# Designing a minibinder for a Thermogemmatispora thioredoxin domain

The target is a thioredoxin domain-containing protein from Thermogemmatispora.

Target sequence: MLYFLAPTCATCAQGSQPLARVIQAARTTGAIALAIDVNSWDRPADLEAFVRAVGQPAASTLRWGIDPSGGIVSAYGIQTLESMVVISASGQVFTVSATPLSPAQLTALLQQASAGASARDAQP

Starting binder: MSFLEKMDQAERLYAGSLKSPASRERLRRVAERYRRLFEENGPDDPELIEAFKREFYESFNRLAAQ

The two are predicted to dock like this:
Amino acid sequence: MLYFLAPTCATCAQGSQPLARVIQAARTTGAIALAIDVNSWDRPADLEAFVRAVGQPAASTLRWGIDPSGGIVSAYGIQTLESMVVISASGQVFTVSATPLSPAQLTALLQQASAGASARDAQP
Amino acid sequence: MSFLEKMDQAERLYAGSLKSPASRERLRRVAERYRRLFEENGPDDPELIEAFKREFYESFNRLAAQ
Repeated sequence: MLYFLAPTCATCAQGSQPLARVIQAARTTGAIALAIDVNSWDRPADLEAFVRAVGQPAASTLRWGIDPSGGIVSAYGIQTLESMVVISASGQVFTVSATPLSPAQLTALLQQASAGASARDAQP
Repeated sequence: MSFLEKMDQAERLYAGSLKSPASRERLRRVAERYRRLFEENGPDDPELIEAFKREFYESFNRLAAQ
């Protein structure tokens, strides 16, 4: 799944820890979360400082990247910070949320996205 | 993207996270003011870029805390 944030956004830092806990619990189903810094002008060092300030377990549980071209934001139609995108194992978008999903909501959606990928493996 | 295009995308995303239309408008005014400054002084002025980032981040955090 994708989580869209900015290093200067305090609620984004706070939201990273509950997200990390859900991902840890879902890791056995192959769940991965990529936190995407939407500030296309940020350097890797800017993001690293933010990750250090967020701390564990989120720092090591989530994967972190920058969207330097703005292309990821555009491709998923992202309009707000803390947007979340749940993607199936096949790479298809399962859900787009403009607000942070609760841990229970995200857990259910990750399970559904994993189940949908299994059903998609069924022979035509 | 040019820096001005990056500003526009960022302003939309940050404003989208603010709860009130008044807060969103205040943040848009910050970005609009700096857009005019970039048009007058050049789009790649490193001191102006840093001034924008500082004021933009500070304004967002103040507005988001309301």

Every structure and binding outcome here is a computational prediction, and none comes from an experiment.

## The first and third helices

Round 1 changes the binder's leucine 13 to lysine and asparagine 61 to glycine. Leu13 nestles among the target's Val38, Val73, Ile78, Gln79 and Thr80, while Asn61 grazes Thr8. The pair is predicted to diminish binding sharply, and the complex cannot be modelled reliably. Burying a charge in a largely hydrophobic patch is probably costly, though glycine may also weaken the third helix.

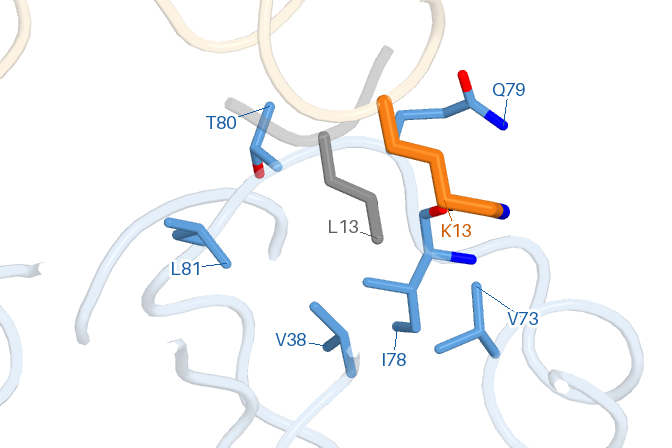
Leucine 13 to lysine near target Val38, Val73 and Ile78 through Leu81, with the old side chain gray, the new one orange and target residues blue. Here and below, any dashes link polar atoms that lie close in one sampled model; the text follows the consensus of the predictions, so the two can differ.

Round 2 changes serine 20 to asparagine in a binder loop with no lasting target contact. The replacement is predicted to be neutral. Asparagine stays clear of the target too, and the starting design remains the incumbent.

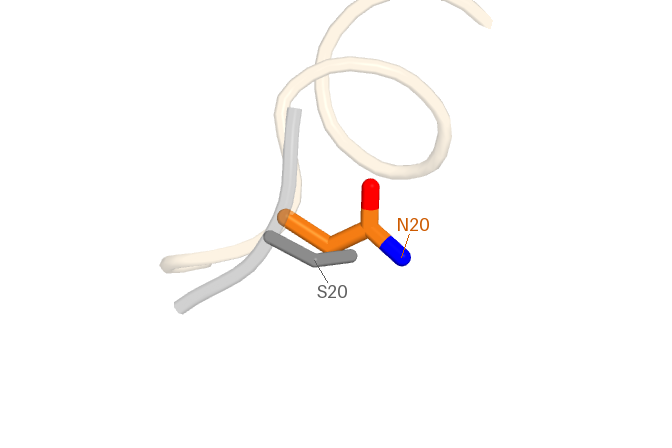
Serine 20 to asparagine, with no target residue close enough to draw.

In round 3, lysine 53, which lies against the target's Trp41, becomes proline. This is computed to be unfavorable, and the binder's placement becomes uncertain. Proline lacks lysine's long carbon chain and likely distorts the third helix.

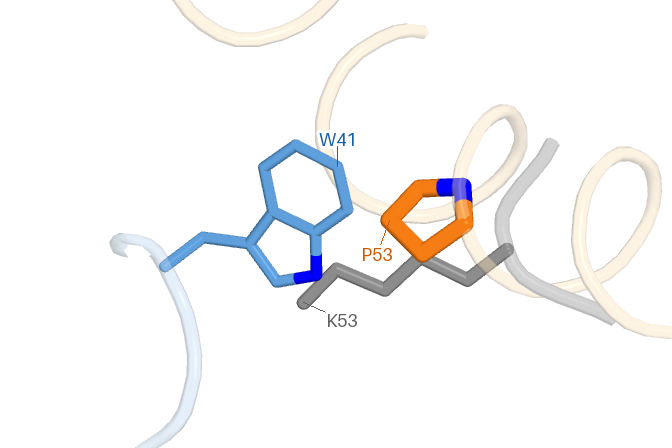
Lysine 53 to proline beside target Trp41.

Round 4 changes both leucine 13 and serine 17 to valine. Leu13 fills the patch around the target's Val73, and Ser17 touches Leu81 and hydrogen-bonds to its backbone. The result is a predicted loss, with no dependable binding geometry. Valine has less reach than leucine and lacks serine's hydroxyl, so either could be responsible.

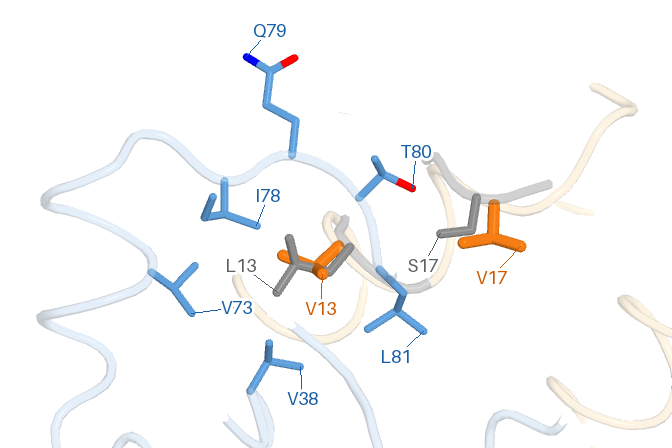
Leucine 13 and serine 17 to valine, with target Val38, Val73 and Ile78 through Leu81.

Round 5 tries glutamine 9 to glutamate. Gln9 rests on the target's Val73 and hydrogen-bonds to the Gly70 backbone. Predicted binding is essentially unchanged, and the incumbent stays. Glutamate only brushes this surface, suggesting that the hydrogen bond is dispensable.

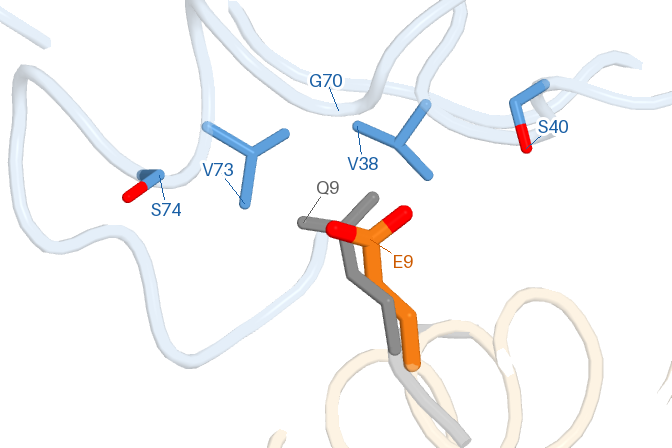
Glutamine 9 to glutamate near target Val38, Ser40, Gly70, Val73 and Ser74.

## Around the target's Thr8 and Trp41

Round 6 changes lysine 6 to histidine and tyrosine 14 to valine. Lys6 lies along the target's Ser40 and Trp41; Tyr14 contacts Ala6, Asn39 and Leu81 and hydrogen-bonds to Thr8 and Asn39. Together they are predicted to destabilize the complex, and no trustworthy arrangement emerges. Valine's inability to hydrogen-bond through its side chain may matter, as may losing lysine's reach.

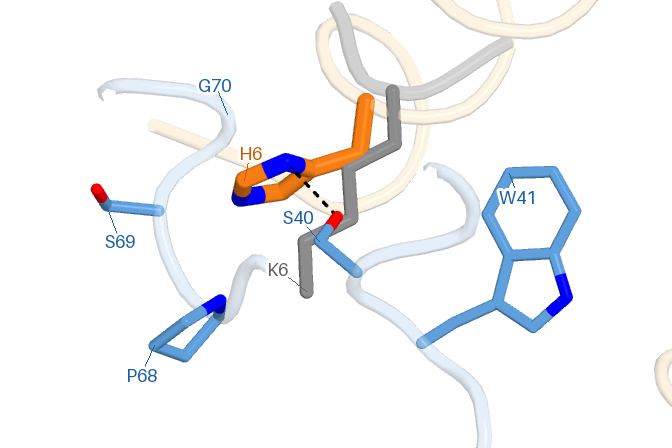
Lysine 6 to histidine near target Ser40, Trp41 and Pro68 through Gly70.

Round 7 changes tyrosine 14 to histidine and tyrosine 57 to glutamate. Tyr14 spans the target's Thr8, Asn39 and Leu81, while Tyr57 leans on Thr8 and Trp41, hydrogen-bonding to the latter. The pair is predicted to boost binding greatly and becomes the incumbent. His14 keeps the Thr8 hydrogen bond and Leu81 contact, and Glu57 rests on Thr8. The binder's Phe56 now meets Trp41, and its Asn61 bonds to the target's Ala10 backbone. Smaller side chains may let the third helix settle better, but neither replacement can be credited alone.

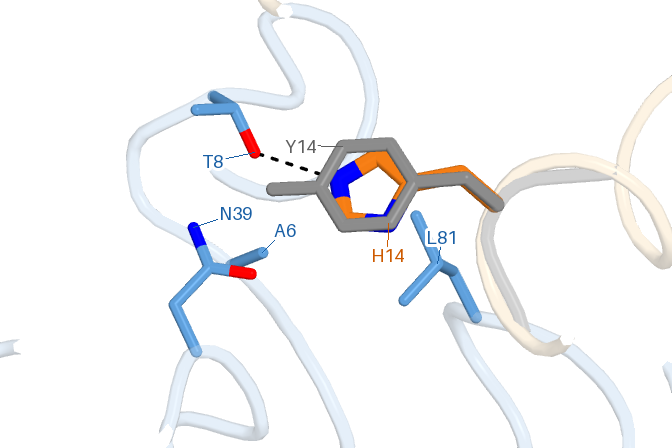
Tyrosine 14 to histidine, with target Ala6, Thr8, Asn39 and Leu81.

Round 8 changes lysine 53 to arginine and glutamate 57 to asparagine; the old residues touch the target's Trp41 and Thr8, respectively. A large predicted loss follows. Both contacts survive, and Arg53 adds salt bridges to the target's Asp42 and Asp46. However, the binder's Lys6 leaves Trp41 and Asn61 loses its bond to Ala10, suggesting a shift that outweighs the added charge pairing.

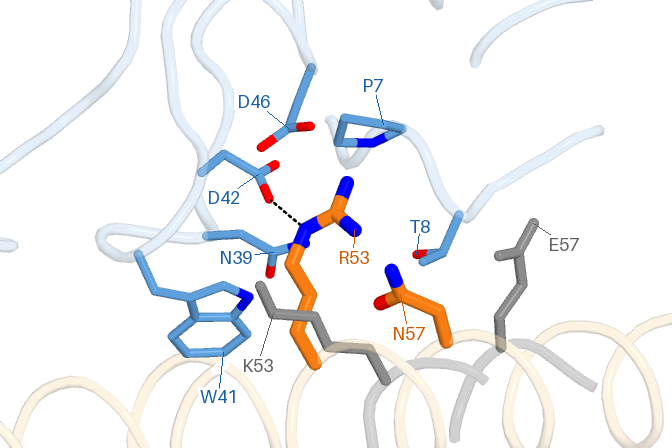
Lysine 53 to arginine and glutamate 57 to asparagine, with target Pro7, Thr8, Asn39, Trp41, Asp42 and Asp46.

Round 9 changes methionine 7, which skims the target's Trp41, to alanine, and arginine 12, which hydrogen-bonds to the Ile78 backbone, to leucine. The combination is predicted to be deleterious. Ala7 still skims Trp41, but Leu12 merely grazes Gln79. Losing arginine's bond may contribute, and Asn61's link to the target's Ala10 also disappears.

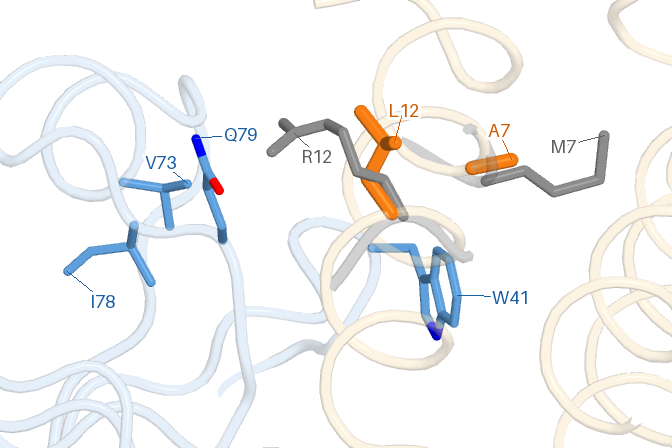
Methionine 7 to alanine and arginine 12 to leucine, with target Trp41, Val73, Ile78 and Gln79.

Round 10 changes only asparagine 61 to aspartate. In the incumbent, Asn61 hydrogen-bonds to the backbone of the target's Thr8 and Ala10. This is computed to be strongly unfavorable. Asp61 hardly reaches Thr8, and Lys6 slips off the target's Trp41. Aspartate has asparagine's shape but no side-chain hydrogen to donate, which likely explains the broken backbone bonds.

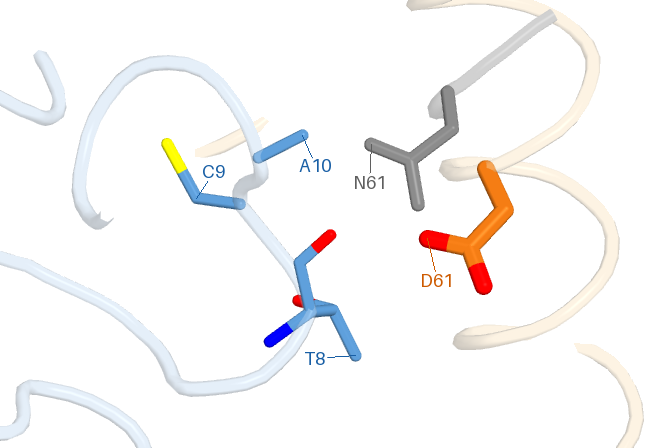
Asparagine 61 to aspartate beside target Thr8, Cys9 and Ala10.

Round 11 changes lysine 6 to valine and histidine 14 to serine. Lys6 covers the target's Ser40 and Trp41, and His14 links Thr8 and Leu81. The pair is predicted to destabilize the complex severely, leaving its geometry unresolved. Both new side chains may be too short to reach their partners.

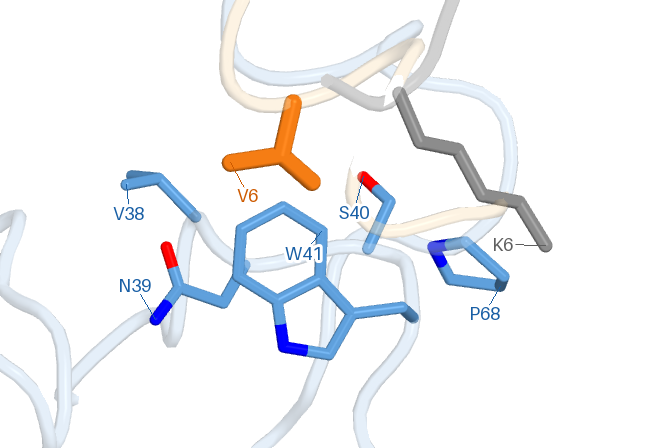
Lysine 6 to valine near target Val38 through Trp41 and Pro68, with the variant laid onto the earlier design's pose.

## The interface rim and the third helix

Round 12 changes glutamate 11, which has no persistent target contact, to valine. This is predicted to be beneficial, and Val11 joins the incumbent. Valine makes no lasting contact either, although the binder's Ser17 again rests against the target's Leu81. The effect may be indirect; the contacts do not settle it.

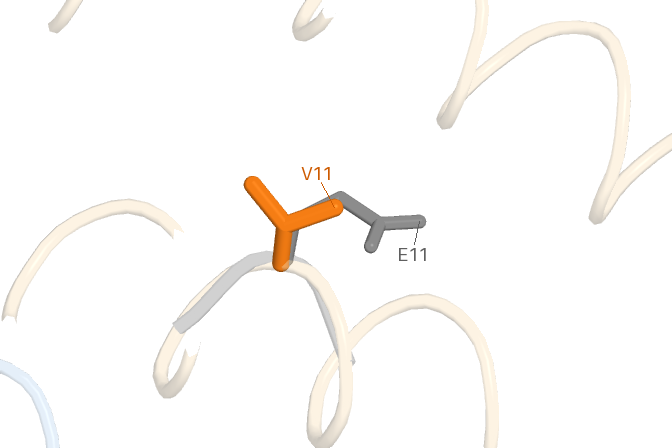
Glutamate 11 to valine, with no target residue near enough to show.

Round 13 changes glutamine 9 to leucine and glutamate 57 back to tyrosine. Gln9 now hydrogen-bonds to the target's Ser40 and touches Val73, while Glu57 sits on Thr8. The pair is predicted to diminish binding. Leu9 makes only glancing contacts. Tyr57 hydrogen-bonds to the target's Asn39, Trp41 and Asp42, yet the binder's Asn61 loses its backbone bonds. Tyrosine's bulk may displace the helix, though leucine's share is unknown.

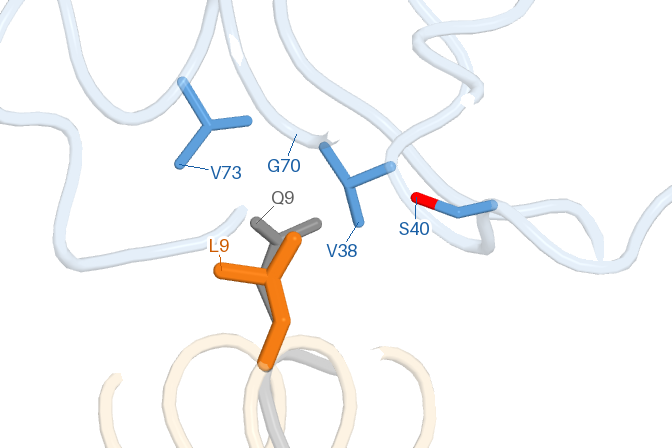
Glutamine 9 to leucine near target Val38, Ser40, Gly70 and Val73.

Round 14 changes methionine 1, which lies on the target's Ser69 and Gly70, to leucine, and glutamate 57, on Thr8, to asparagine. The predicted loss is large. Leu1 keeps Gly70 and Asn57 keeps Thr8, but the binder's Phe3 and Lys6 leave Trp41, and His14 loses its Thr8 bond. The resemblance to round 8 casts suspicion on Asn57 without isolating it.

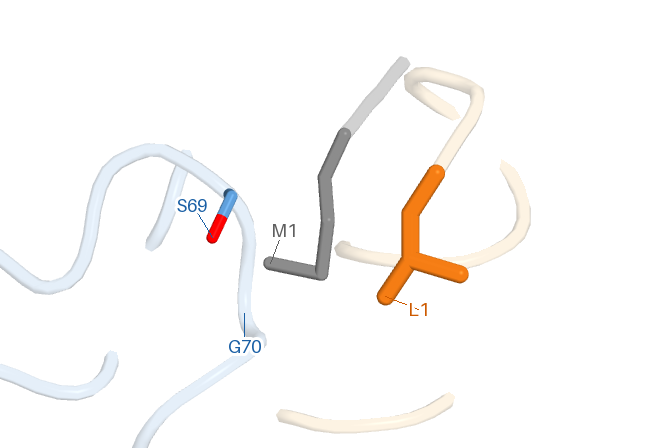
Methionine 1 to leucine beside target Ser69 and Gly70, with the old binder laid onto the new pose.

Round 15 changes phenylalanine 3 to aspartate and phenylalanine 60 to glutamine. Phe3 contacts the target's Trp41, and Phe60 covers Cys9 and Leu81. This is computed to be highly unfavorable. Asp3 loses touch with the target, and Gln60 lies against Thr8 instead. Polar side chains probably cover these hydrophobic surfaces poorly.

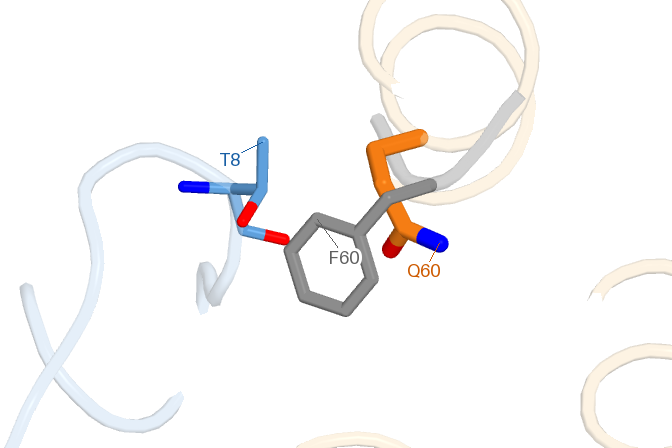
Phenylalanine 60 to glutamine beside target Thr8, with the old binder laid onto the new pose.

Round 16 shortens glutamate 57, the neighbor of the target's Thr8, to aspartate. This alone is predicted to be strongly deleterious. Asp57 still touches Thr8, but the binder's Lys6 leaves Trp41, Asn61 loses Ala10, and Lys53 approaches the target's similarly charged Arg43. Negative charge alone seems insufficient. Glutamate's length or greater helix preference may matter, which also fits the asparagine variants.

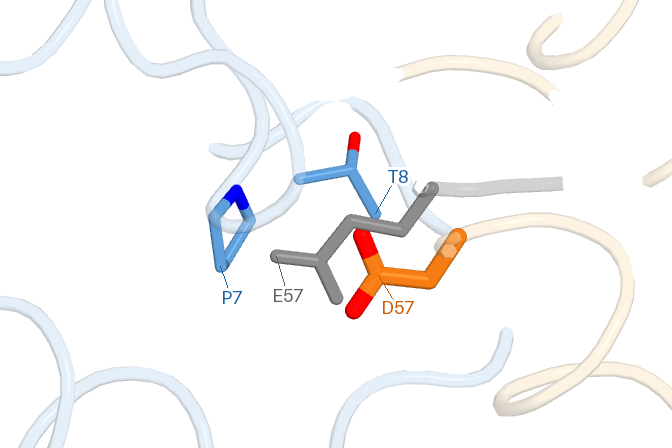
Glutamate 57 to aspartate near target Pro7 and Thr8.

Round 17 changes methionine 1 to serine and phenylalanine 38 to leucine. Met1 touches the target's Ser69 and Gly70, while the binder's Phe38, in the second helix, has no regular target contact. The pair is predicted to stabilize the complex and is kept. Ser1 just brushes the target's Pro68, Leu38 stays away, and the binder's Phe56 leaves Trp41. These contacts do not explain the gain.

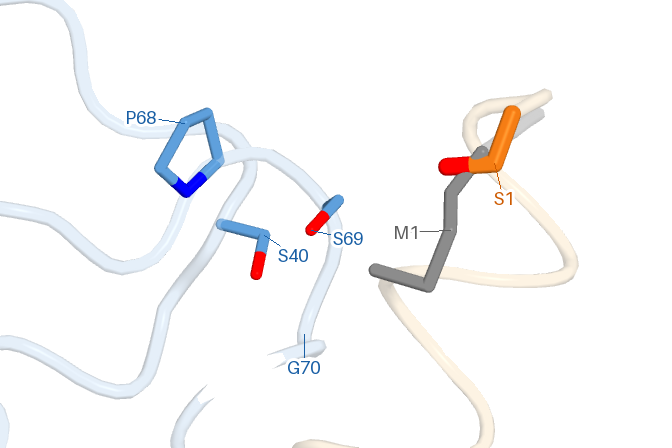
Methionine 1 to serine near target Ser40 and Pro68 through Gly70.

## What this target wants

The best design carries Ser1, Val11, His14, Leu38 and Glu57. It is predicted to bind far better than the start, with a confidently modelled interface.

Final binder: SSFLEKMDQAVRLHAGSLKSPASRERLRRVAERYRRLLEENGPDDPELIEAFKREFEESFNRLAAQ

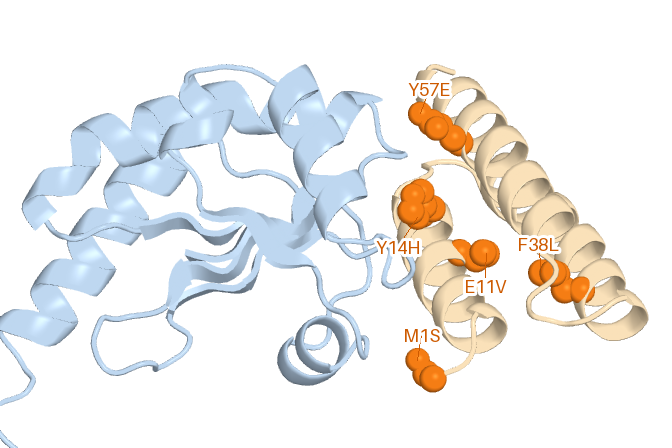
The final complex, with the target pale blue, the binder pale orange and side chains that differ from the start as orange spheres.

The predictions favor hydrophobic cover at three places: the binder's Leu13 in the patch around the target's Val38, Val73 and Ile78; its Phe60 over Cys9 and Leu81; and its Phe3, Ala10, Phe52 and the carbon chains of Lys6 and Lys53 around Trp41. Support for most of these comes from modelled contacts and paired replacements.

They also favor well-placed polar groups. Near the target's Thr8, the binder does best with His14, Glu57 and an Asn61 amide bonded to the backbone. Its Arg12 and Ser17 bond to the backbone of the target's Ile78 and Leu81.

The predictions argue against proline at binder position 53 and aspartate at 57 or 61. Less directly, they disfavor charged or shorter side chains at 13, small ones at 14, and polar ones at 3 and 60. Extra salt bridges or hydrogen bonds bring no predicted gain here when Asn61's backbone bonds are lost along the way.